Side-chain substitutions in a minibinder against an actinomycete acetyltransferase

The target is a GNAT superfamily N-acetyltransferase from Actinomycetes.

Target sequence: MTETDWAGKIRDAREGDVPAVVALYADDPLGRAREQAAEPLPASYWIAFEAIRADPRHRLVVLDDGEIAATLQLSFLPHLVRAGTERAQIEAVRVASHRRGTGLGRALLGWAVEEARQRGCGLVQLTTDAGRPDAHRAYEALGFTATHVGMKLELDPAARHAAL

Starting design, an 81-residue minibinder: MLSREERERRELAEYIERLEADLEDALRLAEIHFRRRARAENGGDARLAERLDRYVRVAERVAREYEVLLREAREEAARRS

Co-folded model of the target and the binder:
């Protein structure tokens, strides 16, 4: 059995990809409640994309094989600890529901790890939703170790912006 | 019970309300980043000020797109009244 080489289909997202990427976020039951994927998209998505595009330490990445079938966000974080080791952080991994089980997610994650390695990062990190055990197993198969606890504090958007 | 025409009018009205809310949010985001740009200029951070100006321009572009869609939707609603 021959694996499909997806590496040639992975690229940085362009502005025209943004609606398809947001649709991938909404293709998940939790994401459907959190996202506003109907076009025209809210301005906050476009401002976020501009922020990502303008900063080389952040990459919005897509797998495009004729459709936008998967995405992740890859960030490079400078750190003073570990003798100044740069880290890569992977977030917002999504595979189109009709494409799951075909190896796209593993290919995209493997690509991101290799990008971090070629950049000279000392480690790659991510957090995973506790309610997604299949994702946890997929990351372990790629060599990730669950050594830490992810903690989140939701901030009130209205309070954060009330002084502005 | 709603007829097909009444249901279509209700759906269009809901769409208009969504566009109005989204336009308001786009304008609010433009104002937020405009104020941030002013602070960055006052602080002498030209790179940050330029970046924030781009966010203002993005928000204003989106607002203009909503204004076009809203005008078209309101014209359609008037035709159905």

All structures and effects on binding described here are computed predictions, not measurements.

Trial 1. Provided Leu29Tyr and Arg54Pro are both present, the binder's hold on the target is predicted to loosen greatly. In the starting design, which remains the incumbent, Leu29 of the first helix rests against the target's Ala43, Ser44 and Ile47, while Arg54 of the second forms a salt bridge with the target's Glu50. The variant has no reliable bound arrangement. Tyrosine may crowd the first site, and proline removes the charge and tends to disrupt helices, but their effects cannot be separated.

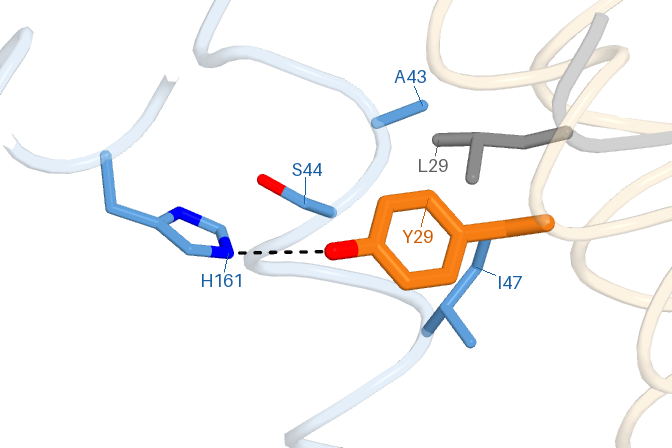
Leu29Tyr is shown near the target's Ala43, Ser44, Ile47 and His161, with the old side chain gray, the new one orange and target residues blue. Each close-up shows one of several predicted models, with close polar atoms joined by dashes; the description keeps to bonds found in a majority of the models.

Trial 2. The pair Arg35Leu and Arg54Tyr is worth a look, because it severely impairs predicted binding. Binder Arg35, in the first helix, only grazes the target's last residue, Leu164. Binder Arg54 lies against the target's Glu50 and pairs with its charge, despite the like-charged target Arg53 nearby. Tyrosine cannot form that salt bridge, which may contribute to the uncertain placement of this variant, although neither substitution is tested alone.

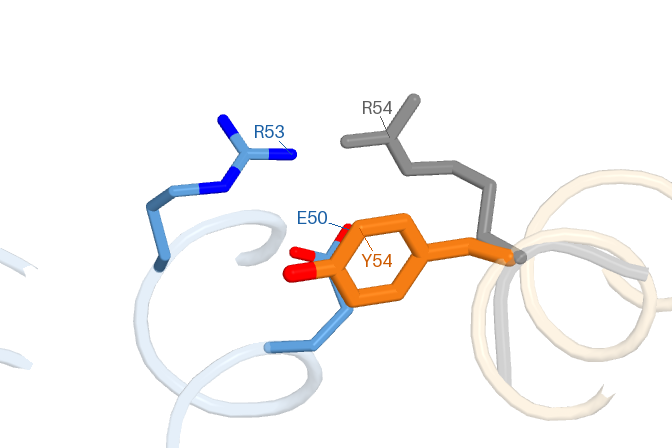
Arg54Tyr, laid onto the incumbent's pose, is shown with the target's Glu50 and Arg53.

Trial 3. It is through Arg35Pro alone that the binder is next modified, and its predicted affinity falls. The model no longer settles on a convincing complex. Losing a glancing contact with the target's Leu164 hardly explains this. More probably the backbone suffers, since proline lacks the amide hydrogen needed to continue a helix's hydrogen bonding.

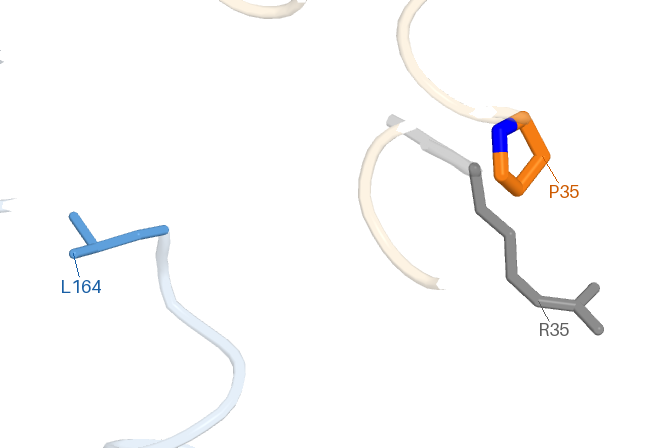
Arg35Pro is shown with the target's Leu164.

Trial 4. Arg18Glu with Leu19Phe is a predicted loss for binding. In the incumbent's first helix, Arg18 brushes the target loop at Ala38, Glu39 and Pro40, and Leu19 sits against Pro40. The variant cannot be placed with confidence. Glutamate could be repelled by the target's Glu39, and phenylalanine could be too bulky beside Pro40; either or both may be responsible.

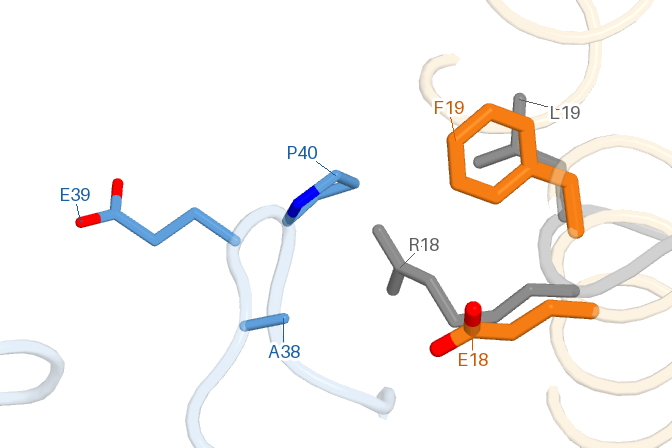
Arg18Glu and Leu19Phe are shown with the target's Ala38, Glu39 and Pro40.

Trial 5. Checked in silico, Leu29Thr leaves binding about level. The shorter threonine gives up leucine's packing against the target's Ala43, Ser44 and Ile47, keeping only a light touch on Ile47. Elsewhere, binder Tyr15 takes up contact with the target's Pro40 as binder Leu69 loses it, and binder Tyr66 gains packing against the target's Leu41 and a hydrogen bond to its Trp46. These adjustments may offset the loss. The incumbent keeps Leu29.

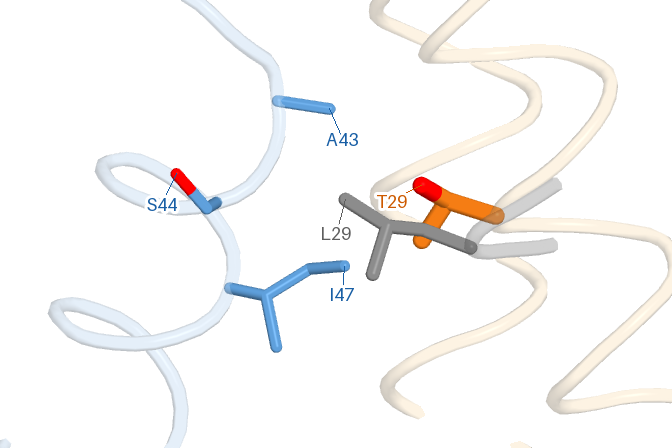
Leu29Thr is shown with the target's Ala43, Ser44 and Ile47.

Trial 6. The modeled complex suggests that Arg18Ile with Val58Lys, versus the incumbent, greatly loosens binding. No dependable binding geometry emerges. Binder Arg18 has only marginal contact with the target loop, whereas Val58, in the second helix, nestles against Trp46, Ile47 and Glu50 of a target helix. A long, charged lysine plausibly fits this largely nonpolar spot poorly, even with Glu50 nearby, but the accompanying substitution prevents a firm assignment.

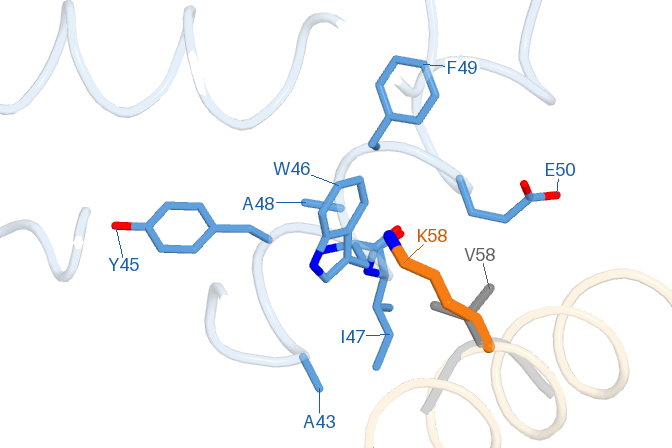
Val58Lys, laid onto the incumbent's pose, is shown with target residues including Trp46, Ile47 and Glu50.

Trial 7. Provided Tyr66Phe is present, the binder's hold is expected to loosen sharply. Tyr66, in the binder's second helix, lies against the target's Pro40 and hydrogen-bonds to the backbone of Pro40 and Leu41. Phenylalanine keeps the ring and lacks only the hydroxyl, yet the model loses any clear docking position. The inference is that the hydroxyl anchors the binder by satisfying polar backbone groups in the target loop.

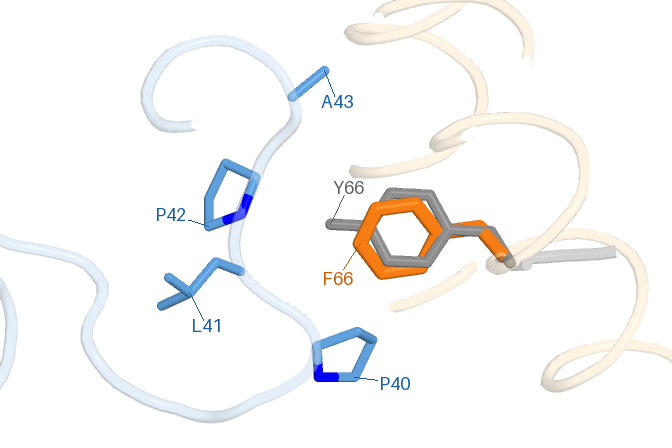
Tyr66Phe, laid onto the incumbent's pose, is shown with the target's Pro40, Leu41, Pro42 and Ala43.

Trial 8. Arg35Thr is worth a look, because it scarcely moves predicted binding. Arginine's faint contact with the target's Leu164 disappears, and threonine makes no lasting contact in its place. The arginine side chain thus seems dispensable, which supports a backbone explanation for proline's effect in trial 3. The incumbent stands.

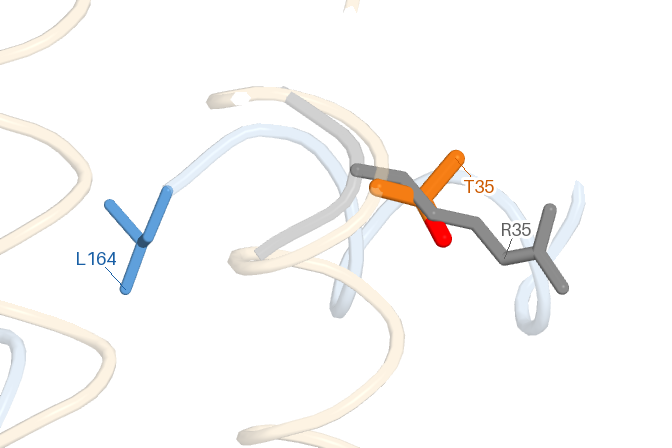
Arg35Thr is shown with the target's Leu164.

Trial 9. It is through Arg35Tyr that the binder is now modified, and its computed affinity holds roughly steady. Despite its size, tyrosine finds no consistent contact with Leu164 or any other target residue. Binder position 35 appears to lie outside the working interface, and the substitution is not carried forward.

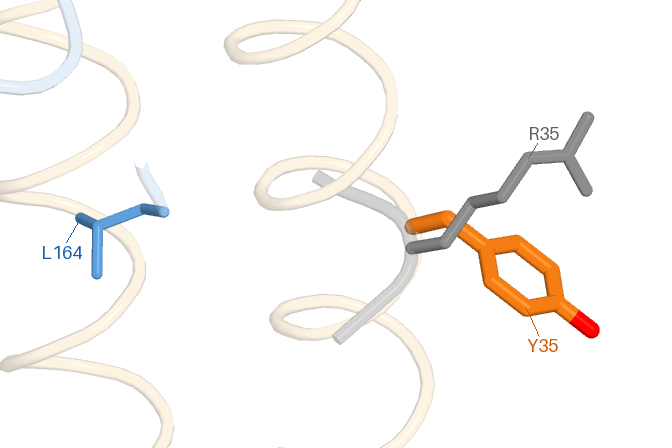
Arg35Tyr is shown with the target's Leu164.

Trial 10. Arg35Val with Tyr66Ser is a large predicted loss for binding. The variant has no trustworthy placement on the target. Binder position 35 has tolerated threonine, which resembles valine in shape, so suspicion falls on position 66, though this pair cannot prove it. Serine has a hydroxyl but is probably too short to reach the backbone of the target's Pro40 and Leu41, and it has no ring to lay against Pro40.

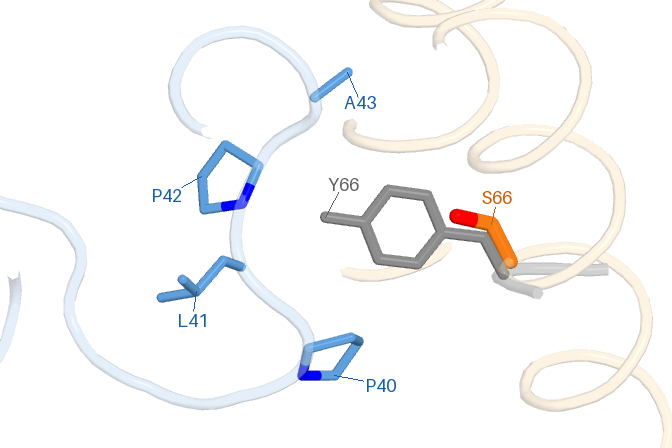
Tyr66Ser, laid onto the incumbent's pose, is shown with the target's Pro40, Leu41, Pro42 and Ala43.

Trial 11. Checked in silico, Leu29Asn with Ala59Met looks like a major downgrade. The model finds no convincing way to seat the variant. Asparagine replaces the leucine that covers the target's Ala43, Ser44 and Ile47, but threonine was tolerated there, so lost packing alone is an unlikely explanation. Methionine may be too large at position 59 of the binder's second helix, where alanine just reaches the target's Ile47. The cause remains unresolved.

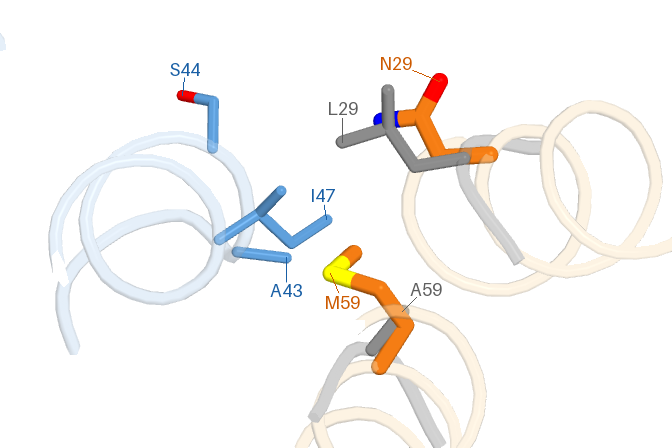
Leu29Asn and Ala59Met, laid onto the incumbent's pose, are shown with the target's Ala43, Ser44 and Ile47.

Trial 12. The modeled complex suggests that Asp22Val, versus the incumbent, greatly tightens binding. Asp22, in the binder's first helix, only skims the target's Gln36, whereas valine settles against the target's Pro40 and Pro42. Proline rings offer nonpolar surface, which presumably suits valine better than a carboxylate that is costly to strip of water. Binder Tyr15 also gains contact with Pro40, and binder Tyr66 a hydrogen bond to the target's Trp46, while binder Tyr55 and Leu69 lose their packing against the target's Glu50 and Pro40, respectively. This variant becomes the incumbent.

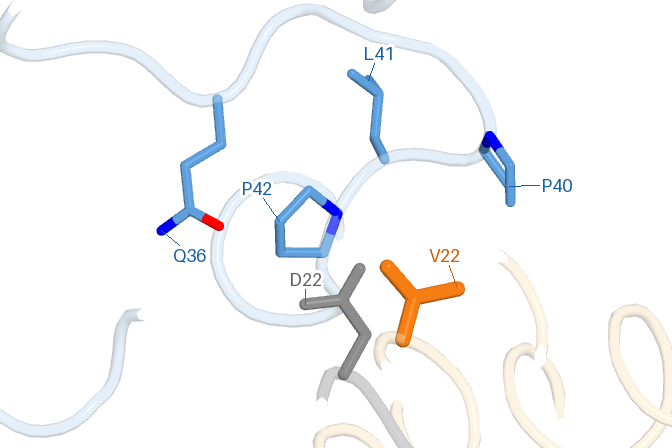
Asp22Val is shown with the target's Gln36, Pro40, Leu41 and Pro42.

Trial 13. Provided Val58Phe is added to the new incumbent, the binder's hold is predicted to loosen drastically. Valine's packing against the target's Trp46, Ile47 and Glu50 gives way to a complex with no well-defined arrangement. Phenylalanine is also hydrophobic, so the likely difficulty is fitting its large ring between the binder and target helices.

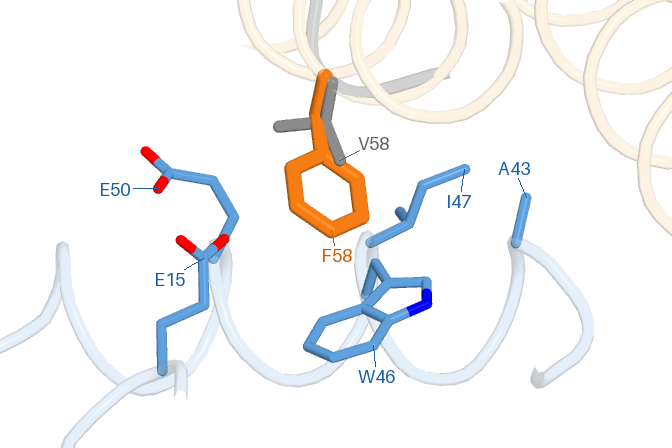
Val58Phe, laid onto the incumbent's pose, is shown with the target's Glu15, Ala43, Trp46, Ile47 and Glu50.

Trial 14. The pair Leu19Val and Asp25Glu is worth a look, because it greatly improves predicted binding. Both lie in the binder's first helix. Val19 keeps leucine's contact with the target's Pro40. Asp25 hardly reaches the target's Pro42 and Ala43, but glutamate, one methylene longer, lies against both and hydrogen-bonds to the backbone of Ala43 and Ser44. These residues begin a target helix, where free amide groups typically welcome a carboxylate. Binder Tyr55 and Leu69 also recover their lost packing. The new hydrogen bonding is a plausible source of the gain, but the substitutions are not tested separately. Both enter the incumbent.

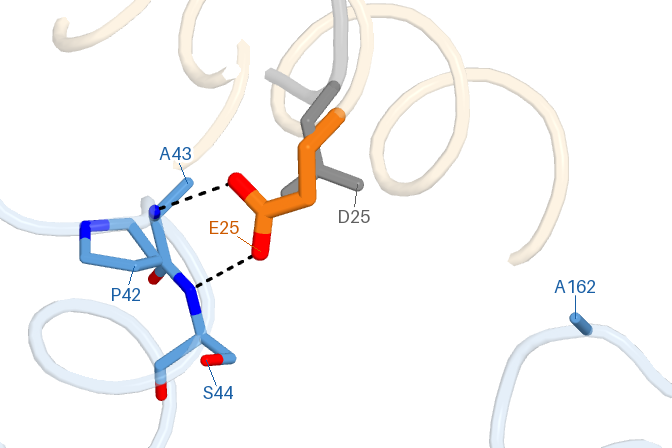
Asp25Glu is shown with the target's Pro42, Ala43, Ser44 and Ala162.

Trial 15. It is through Val58Leu that this incumbent is modified, and its predicted affinity falls steeply. Leucine is only one carbon larger than valine and branches farther from the backbone, yet the variant has no reliable fit against the target's Trp46, Ile47 and Glu50. Together with the lysine and phenylalanine variants, this suggests a tight space that accepts valine but nothing longer. Val58 stays.

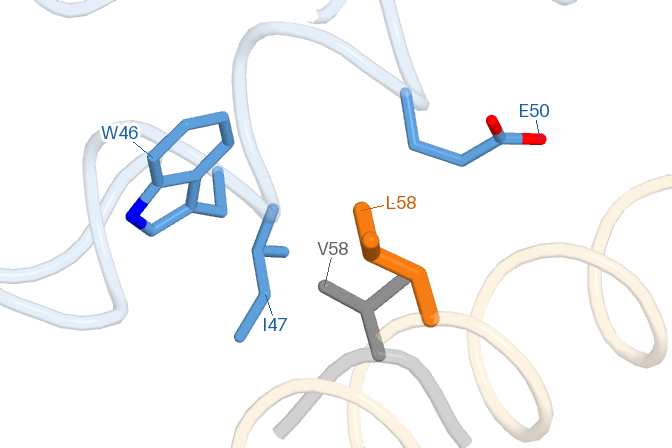
Val58Leu is shown with the target's Trp46, Ile47 and Glu50.

The best design overall is that of trial 14, carrying Leu19Val, Asp22Val and Asp25Glu. Its interface is modeled with confidence, and it is predicted to bind far better than the starting design.

Final sequence: MLSREERERRELAEYIERVEAVLEEALRLAEIHFRRRARAENGGDARLAERLDRYVRVAERVAREYEVLLREAREEAARRS

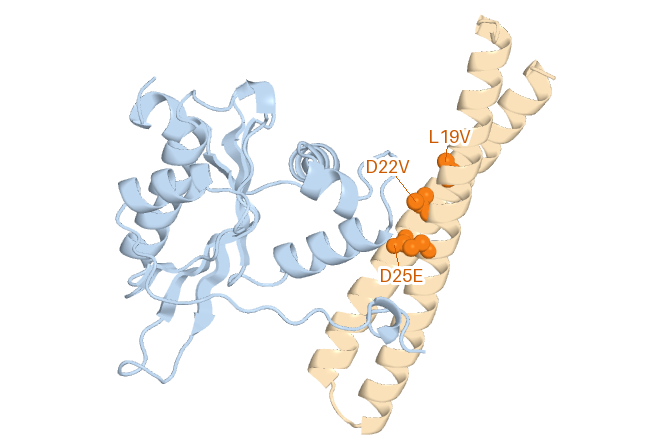
The whole final complex is shown with the target pale blue, the binder pale orange and the side chains that differ from the start as orange spheres.

The predictions favor a binder that covers the target's Pro40 to Pro42 loop and the helix that follows. At the loop, they favor compact nonpolar side chains at binder positions 19 and 22, supported by Leu69, and a tyrosine at 66, whose hydroxyl bonds to the target's Leu41 backbone and Trp46. At the start of the helix, they favor a glutamate at binder position 25 that reaches the backbone of Ala43 and Ser44.

Along that helix, the favored binder keeps a small valine at 58, with Leu29, Tyr55 and Val62 providing further packing; position 29 also accepts threonine. Binder Arg54 and Arg61 form salt bridges with the target's Glu50 and Glu15, though neither is tested in isolation. Binder position 35 needs no particular target contact. The predictions argue against proline there, against enlarging Val58, and against removing either the hydroxyl or the reach of Tyr66.